The target was a peptidase inhibitor from Streptomyces.

Target sequence (residues written without a prefix): MSVAGAGNASATDTPHCPSGYFCAFEHMNFTGNVYLAAGSDASWPERINRKDSSWANAGITGPGIPAWVKVYPLNFQLGASTICLAPGREVSYLSYANDGGRSHGWYHGC

Starting antibody Fv (heavy chain H:, light chain L:, each numbered sequentially): VH: QVQLVQSGAEVKKPGASVKVSCKAFGYTFTNSQIHWVRQAPGQGLEWVGWIVPFYGQTRYAQKFQGRVTMTRDTSISTAYMELSRLRSDDTAVYYCARVPPNGRNYFDSWGQGTMVTVSS VL: DIQMTQSPSSVSASVGDRVTIACQASQYINIDLNWYQQRPGKAPQLLIYAASYLHSGVPSRFSGSGSGTDFTLTINSLQPEDFATYYCQQGINYPYTFGGGTKLEIK

Folding the sequences together gives this model.
């Protein structure tokens, strides 16, 4: 449930992803081609679709803001998510999620 | 306050090109996507495409693929949409709109619109 | 492309009335349904995002509901400033399509 009250959004710092974005990287350790998304994406472009090997969540935080990212193995956020990232979190490699992402969404938690 | 200010109205002949600008104020330009949406006179809203200002990545509606180019200049916080080989049915108000960071692809700020008229 | 069907295309109502506008998606869109108000000669303005969340500054007489394919915008106790055209828009996948609009007119 989102809070109706006023509050300022806060930038989230991560070493490898610009503030305001979710980032998926082609190679482990935040290397290779980078895919940046400010919003949810039901169908990742070919350059990253099932080619993701590291991930970073630099999403903005604040009252009512869905700052958590889930990555999904099917289009349209279908299937059980393979990664759920809190704001500020980065994952340099995760074998069961590697090269498995097709879509992602923004949520209020895992 | 977030504000998007667009260039002025344009009148073009069929076959020409038009380039509309959208200058952003009140937020970090590279942190949000800019989308373009048009509205023909008396009609509804039609999505044209988006650009991610940080790297210049774009996606276009299939209907516009090959005729539209979206660019930006991050040094002046400005996005551009260029539409080529204009036809009379491209006559519309063209809006730029922002998807906020962490957005679920909703447009929380809109430019005032740019009327593009294509007539012989 | 995901088709968005709004109904009714127009509605006449009086100040103080309750109005309900429906929006249906041609396929599953979860809660990624947004509502906009457009006054004549003006750009659209966001009312509700993610089906039910009011955008900052939007009066509480506006509410949204729904998930999956069927969504509703409700305006309780209409005010004179509410007479405008309303659009739904799906945010799940490009192209991010809009409904055909509902014109709300004073009776």
């Amino acid at each position: 449930m989102s809070v109706a009250g006023a509050g300022n959004a806060s930038a989230t710092d991560t070493p490898h992803c610009p503030s305001g974005y979710f980032c998926a990287f082609e190679h482990m350790n935040f290397t290779g081609n980078v895919y940046l998304a400010a919003g949810s994406d039901a169908s990742w472009p070919e350059r990253i679709n099932r080619k993701d090997s590291s991930w970073a969540n630099a999403g903005i935080t604040g009252p009512g803001i869905p700052a958590w990212v889930k990555v999904y193995p099917l289009n349209f956020q279908l299937g059980a998510s393979t990664i759920c990232l809190a704001p500020g979190r980065e994952v340099s490699y995760l074998s069961y999620a590697n090269d498995g992402g097709r879509s992602h969404g923004w949520y209020h938690g895992c | 306050q977030v504000q998007l200010v667009q260039s002025g109205a344009e009148v073009k002949k069929p076959g020409a090109s038009v380039k509309v600008s959208c200058k952003a104020f009140g937020y970090t330009f590279t942190n949000s996507q800019i989308h373009w949406v048009r509205q023909a006179p008396g009609q509804g809203l039609e999505w044209v495409g988006w650009i991610v200002p940080f790297y210049g990545q774009t996606r276009y509606a299939q209907k516009f693929q090959g005729r539209v180019t979206m660019t930006r200049d991050t040094s002046i916080s400005t996005a551009y949409m260029e539409l080529s080989r204009l036809r009379s049915d491209d006559t519309a108000v063209y809006y730029c709109a922002r998807v906020p960071p962490n957005g679920r692809n909703y447009f929380d700020s809109w430019g005032q619109g740019t009327m593009v008229t294509v007539s012989s | 492309d995901i088709q968005m069907t709004q109904s009714p295309s127009s509605v006449s109502a009086s100040v103080g009335d309750r109005v309900t506008i429906a929006c249906q998606a041609s396929q599953y869109i979860n809660i990624d349904l947004n509502w906009y108000q457009q006054r004549p000669g003006k750009a659209p303005q966001l009312l509700i995002y993610a089906a039910s969340y009011l955008h900052s500054g939007v009066p509480s007489r506006f509410s949204g509901s729904g998930s999956g394919t069927d969504f509703t915008l409700t305006i309780n106790s209409l005010q004179p400033e509410d007479f405008a055209t309303y659009y739904c828009q799906q945010g799940i996948n490009y192209p991010y399509t809009f409904g055909g609009g509902t014109k709300l007119e004073i009776k």

All structures and effects described here were predicted rather than measured, and real binding may differ.

## H:Q33I

In CDR-H1, H:Q33 rested against target A38 and was swapped for isoleucine. The predicted verdict was a loss, and the starting design remained the parent. The variant could not be placed reliably on the target, so its contacts were unknown. A branched, nonpolar side chain may have fitted poorly where glutamine had offered flexibility and a polar tip.

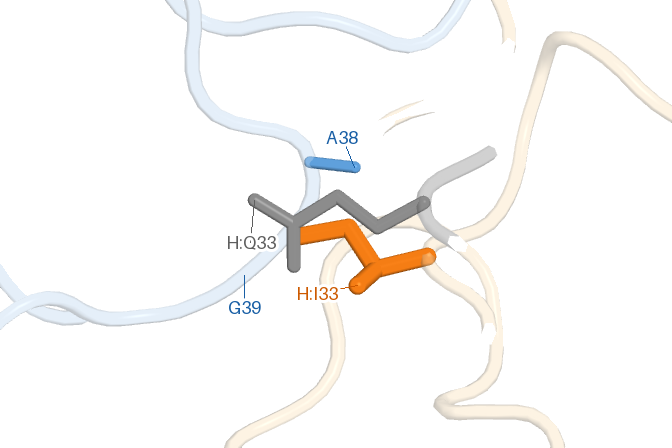
H:Q33I beside target A38 and G39, with the old side chain in gray, the new one in orange and target residues in blue. In every panel, a dashed line is a polar contact in that particular model; the text follows the consensus of the predictions, so the two can differ.

## H:R104N

H:R104 in CDR-H3 donated a hydrogen bond to the backbone of target W106. Under H:R104N, predicted binding was essentially unaffected, and the parent was kept. The shorter asparagine bonded to S40 instead. Elsewhere, H:Q57 lost its bond to the V34 backbone, H:R59 its contact with P45, and H:P101 its contact with G20. The new bond may have offset these losses, or they may have mattered little.

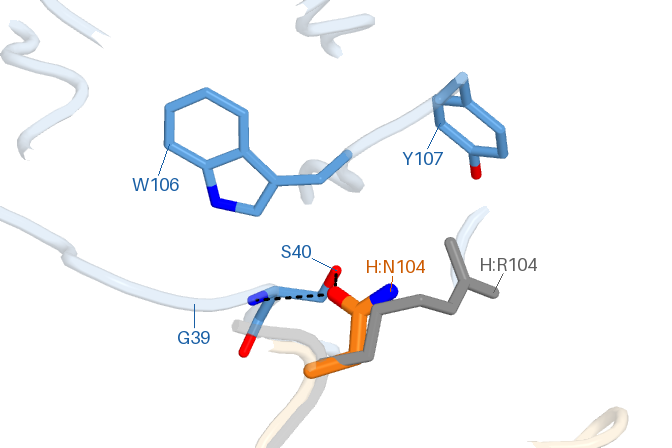
H:R104N with target G39, S40, W106 and Y107.

## H:N105H

H:N105, also in CDR-H3, formed a hydrogen bond with the backbone of S40 in a target loop. The modelled grip of the H:N105H variant loosened, and the swap was dropped. No dependable binding geometry emerged. Histidine can form hydrogen bonds too, but its bulkier ring may not have presented a polar group where the asparagine amide had.

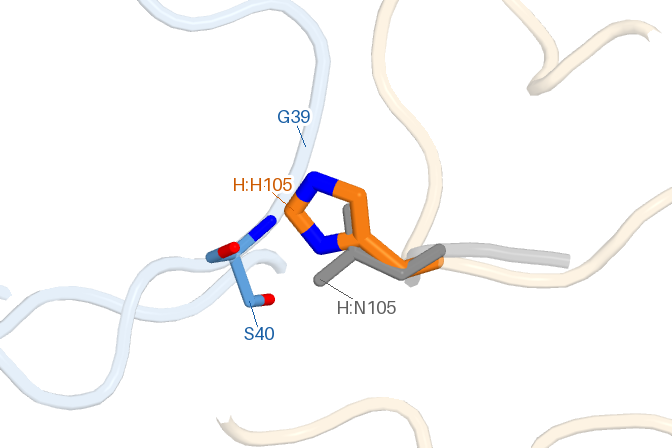
H:N105H next to target G39 and S40.

## H:G103E

Glutamate replaced H:G103, whose backbone tied CDR-H3 to the backbones of target A38 and S40 through hydrogen bonds. The computed verdict was a loss, so glycine stayed. The variant's position on the target was uncertain. With the main chains so close, there was probably little room for a long side chain, especially one whose charge needed water around it.

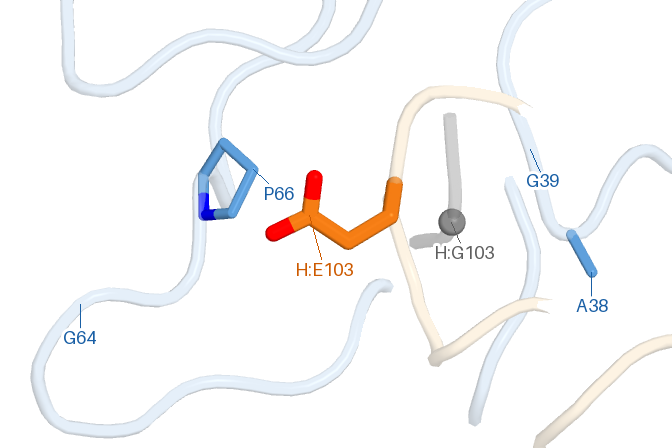
H:G103E with target A38, G39, G64 and P66.

## H:N102W

H:N102 in CDR-H3 nestled among target G59, I60, I65 and W106. It also made a main-chain hydrogen bond with A38 and bonded to the I60 backbone. Under H:N102W, binding was predicted to be worse, and the parent stood. No trustworthy pose was obtained, but tryptophan was plausibly too large for a site that held a compact amide.

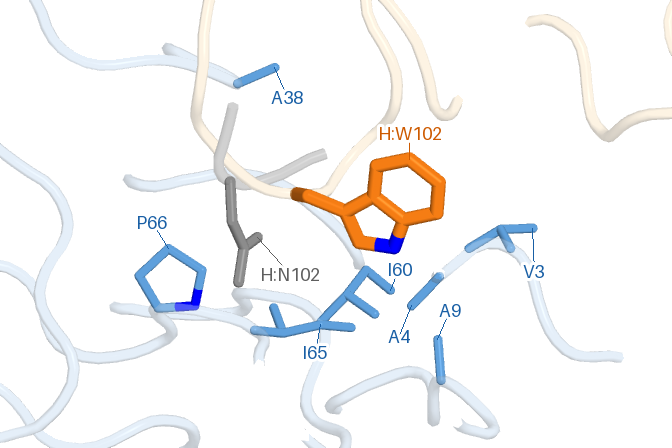
H:N102W among target residues including A38, I60, I65 and P66.

## H:N102G

Swapping H:N102 for glycine removed the side chain that lay among target G59, I60, I65 and W106. The predicted grip neither tightened nor loosened appreciably, and asparagine was retained. The modelled complex was too uncertain for contacts to explain why losing so well connected a side chain cost so little.

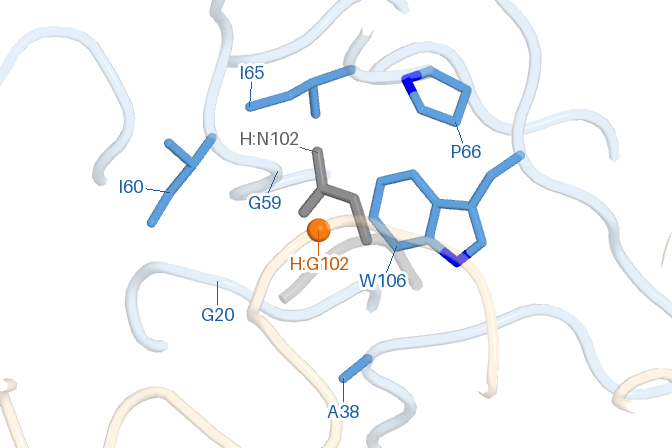
H:N102G with target G20, A38, G59, I60, I65, P66 and W106.

## H:F54Y

H:F54 in CDR-H2 lay against target P18 and L36, and the swap to tyrosine added a hydroxyl to its ring. The prediction was a gain, and this variant became the parent. H:Y54 kept the contact with P18 and touched Y21 in place of L36. No hydrogen bond appeared for the hydroxyl. A ring with a polar edge may simply have suited this patch better while preserving aromatic packing against the proline.

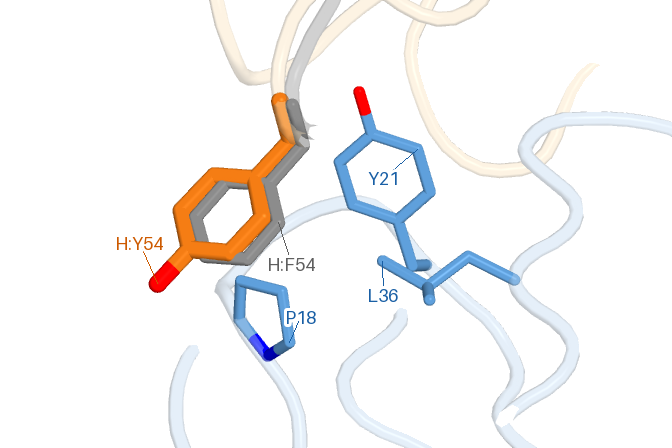
H:F54Y beside target P18, Y21 and L36.

## H:N105S

In the new parent, H:N105 still bonded to the backbone of target S40. Under H:N105S, computed binding was far worse, and the swap was discarded. The variant had no well-defined placement, though serine was probably too short to make the same bond. Together with the histidine result, this suggested that the position needed the reach and shape of asparagine as well as its polarity.

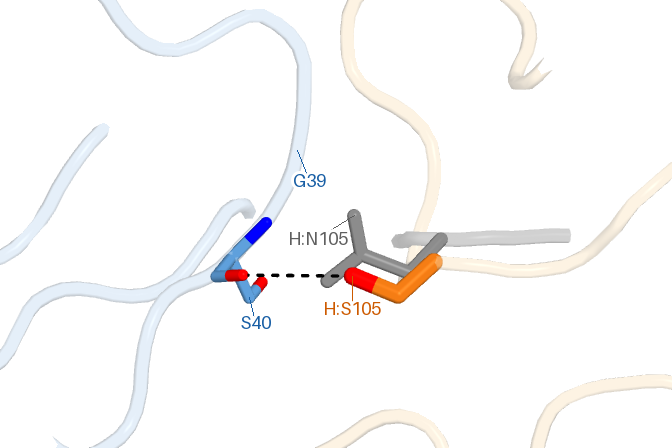
H:N105S next to target G39 and S40.

## L:N93K

L:N93 in CDR-L3 touched A42 and F76, both in target loops. The grip of the L:N93K variant was predicted to loosen, so the parent was unchanged. The lysine's contacts could not be assigned with confidence. Its length and positive charge may have been awkward against these nonpolar side chains.

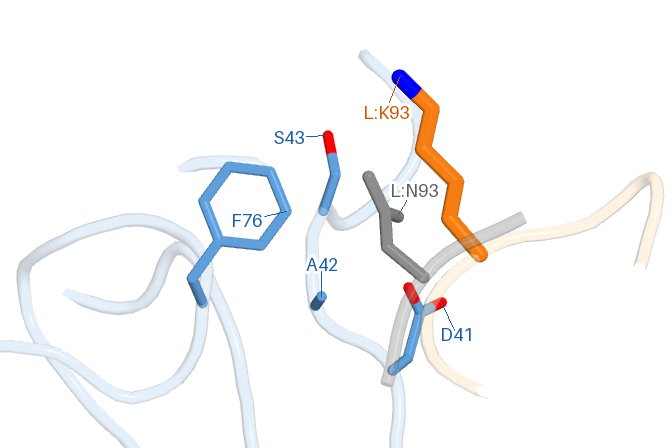
L:N93K with target D41, A42, S43 and F76.

## H:N102G alongside H:Y54

Glycine was tried again, now in the parent carrying H:Y54. Here H:N102 touched target G59, I65 and W106, paired its backbone with that of A38, and bonded to the backbones of I60 and P66. The modelled verdict was a loss, and asparagine stayed. Again the pose was unreliable. The additional bond to P66 may have made the amide more valuable in this parent, which would account for the same swap having been neutral earlier.

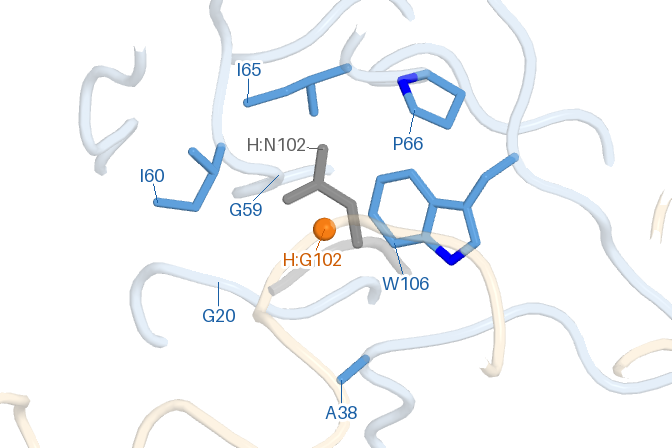
H:N102G amid target residues including G59, I60, I65, P66 and W106.

## H:Q57V

H:Q57 in CDR-H2 only grazed target V34, Y35, L36 and R47 in this parent. Under H:Q57V, predicted binding was far worse, and glutamine was kept. No credible complex was produced, and the parent's faint contacts did not explain so large a drop. H:Q57 had bonded to the V34 backbone in the starting design, however, so a long polar side chain may have been needed to reach this strand. Valine's side chain could make no such bond.

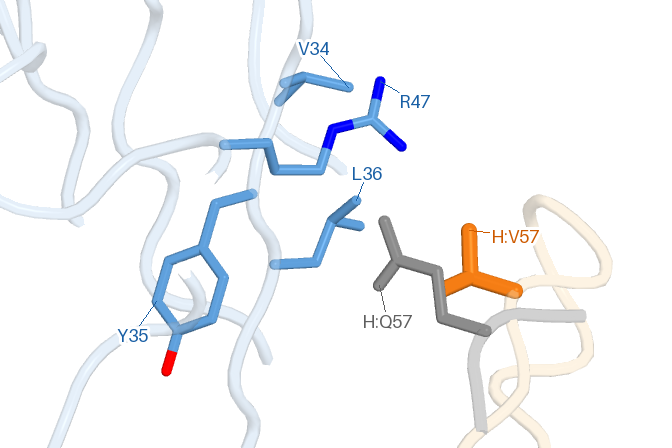
H:Q57V near target V34, Y35, L36 and R47.

## H:N102W alongside H:Y54

Tryptophan was also revisited at H:N102, where asparagine lay against target G59, I65 and W106 and bonded to the A38, I60 and P66 backbones. The computed grip loosened sharply, and the parent was retained. The variant's binding mode was unresolved. In both parents tryptophan fared worse than glycine, suggesting that overfilling this site cost more than leaving it empty.

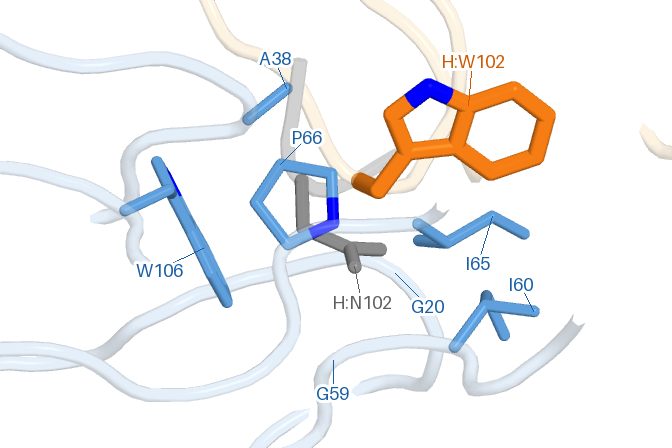
H:N102W laid onto the parent's pose, with target G20, A38, G59, I60, I65, P66 and W106.

## L:I92F

Phenylalanine replaced L:I92 in CDR-L3, which had leaned on target F76 and shared a main-chain hydrogen bond with A42. The predicted verdict was a large gain, making this variant the parent. L:F92 packed against both A42 and F76, without the main-chain bond. Across the interface, H:N31 regained contact with S19, the H:S32 backbone regained a bond to Y21, and H:V52 met L36, while L:Y28 lost touch with target L78. The broad aromatic ring probably covered the nonpolar patch better, and may also have helped seat the heavy chain.

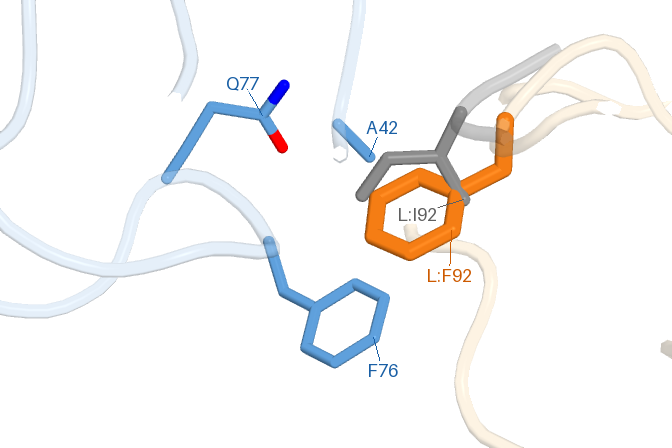
L:I92F beside target A42, F76 and Q77.

## L:F92V

The ring of L:F92, lying against target A42 and F76, was next exchanged for valine. Under this swap, modelled binding was worse, so phenylalanine was carried forward. Valine behaved like the earlier isoleucine, touching F76 and restoring the main-chain bond with A42. Both branched residues made that bond yet ranked below phenylalanine, which suggested that aromatic packing was worth more here.

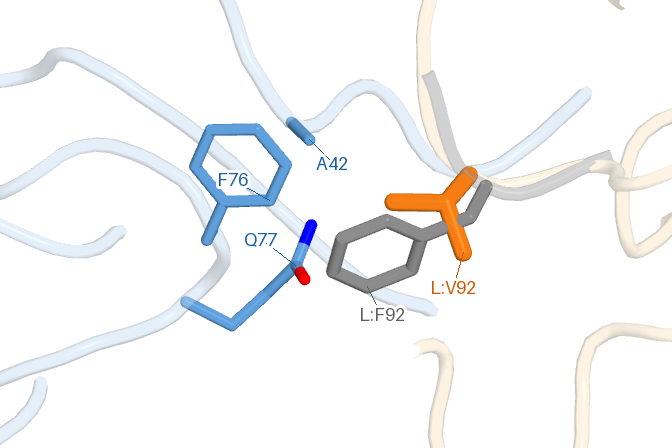
L:F92V beside target A42, F76 and Q77.

## H:T30I

H:T30 in CDR-H1 used its backbone to form a hydrogen bond with target Y21. The expected grip of the H:T30I variant was about the same, and the swap was not adopted. Isoleucine preserved the bond. Because the contact ran through the binder's main chain, the identity of the side chain probably mattered little.

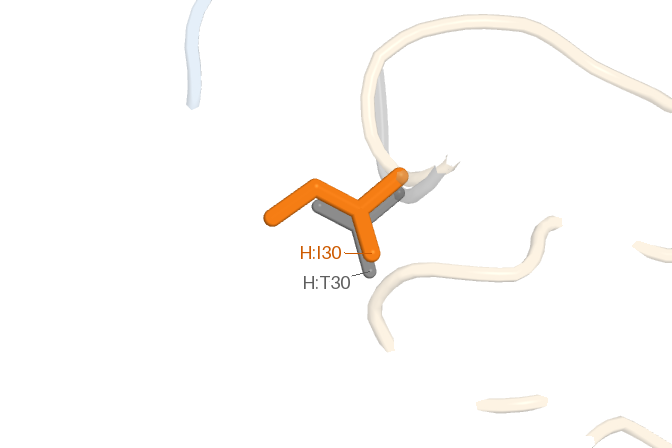
H:T30I, with no target residue close enough to be drawn.

## H:G103S

Serine was placed at H:G103, where CDR-H3 made main-chain hydrogen bonds with target A38 and S40. The computed verdict was a gain, and the variant became the parent. H:S103 kept both bonds and added no clear contact, so the contacts did not explain the improvement. A small side chain may have steadied the loop in its bound shape while still fitting where the longer, charged glutamate apparently had not.

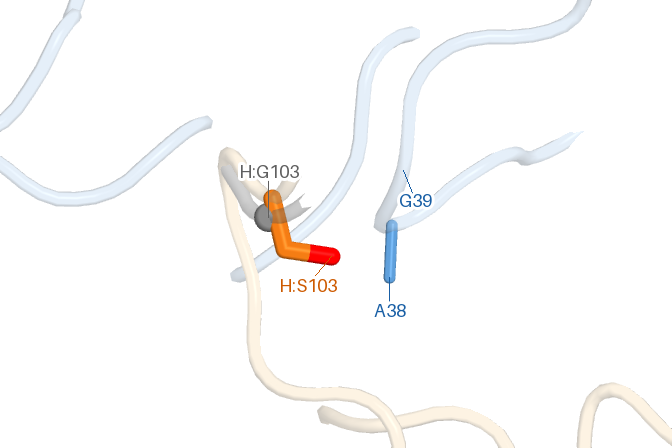
H:G103S next to target A38 and G39.

## H:R59F

H:R59 in CDR-H2 formed a salt bridge with target D41, bonded to the S43 backbone and rested on P45. Under H:R59F, predicted binding was roughly unchanged, and arginine was kept. Phenylalanine retained only the contact with P45, while L:Y94 now touched D41 and formed a hydrogen bond with it. H:Y54 lost contact with L36, and L:N93 lost a bond to S43. By giving D41 a new partner, L:Y94 may have compensated for the missing salt bridge.

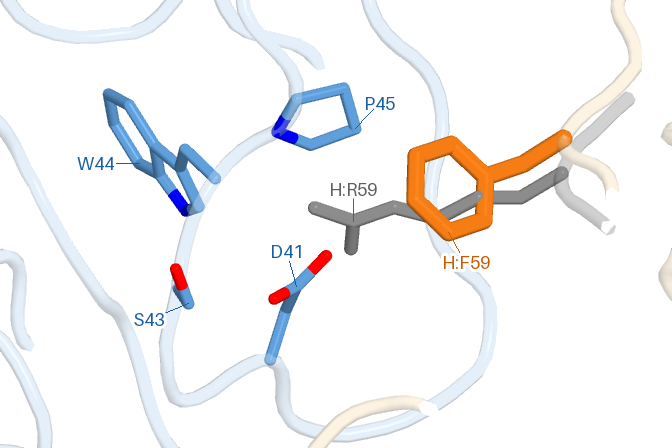
H:R59F with target D41, S43, W44 and P45.

## The best design and what the predictions favored

The best-ranked variant was H:F54Y/H:G103S/L:I92F. It was predicted to bind far better than the starting design, with a confidently modelled interface.

Its sequence: VH: QVQLVQSGAEVKKPGASVKVSCKAFGYTFTNSQIHWVRQAPGQGLEWVGWIVPYYGQTRYAQKFQGRVTMTRDTSISTAYMELSRLRSDDTAVYYCARVPPNSRNYFDSWGQGTMVTVSS VL: DIQMTQSPSSVSASVGDRVTIACQASQYINIDLNWYQQRPGKAPQLLIYAASYLHSGVPSRFSGSGSGTDFTLTINSLQPEDFATYYCQQGFNYPYTFGGGTKLEIK

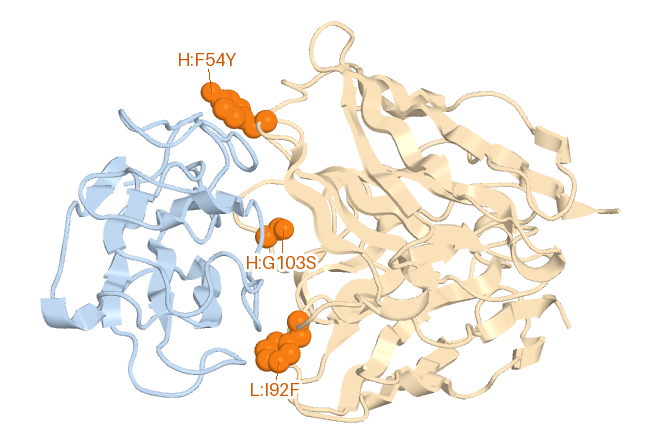
The whole final complex, with the target in pale blue, the binder in pale orange and the side chains of H:F54Y/H:G103S/L:I92F as orange spheres.

The predictions favored compact polar residues where CDR-H3 met the target backbone. These were asparagine at H:102, bonding to A38, I60 and P66, serine at H:103, pairing its main chain with A38 and S40, and asparagine at H:105, reaching S40. Glutamine was preferred at H:33 and H:57. In the best design, H:Q33 bonded to the backbone of A38, and H:Q57 to those of V34 and L36.

Aromatic rings were favored on the nonpolar patches. Phenylalanine at L:92, against A42 and F76, gave the largest predicted gain, with asparagine retained beside it at L:93. Tyrosine was preferred at H:54, where it lay against P18 and L36 in the best design.

The predictions argued against tryptophan or, less consistently, glycine at H:102, and against histidine or serine at H:105. They also disfavored the long charged residues tried at H:103 and L:93, and branched nonpolar residues at H:33, H:57 and L:92. H:30, H:59 and H:104 each tolerated the one swap tried, without a predicted benefit.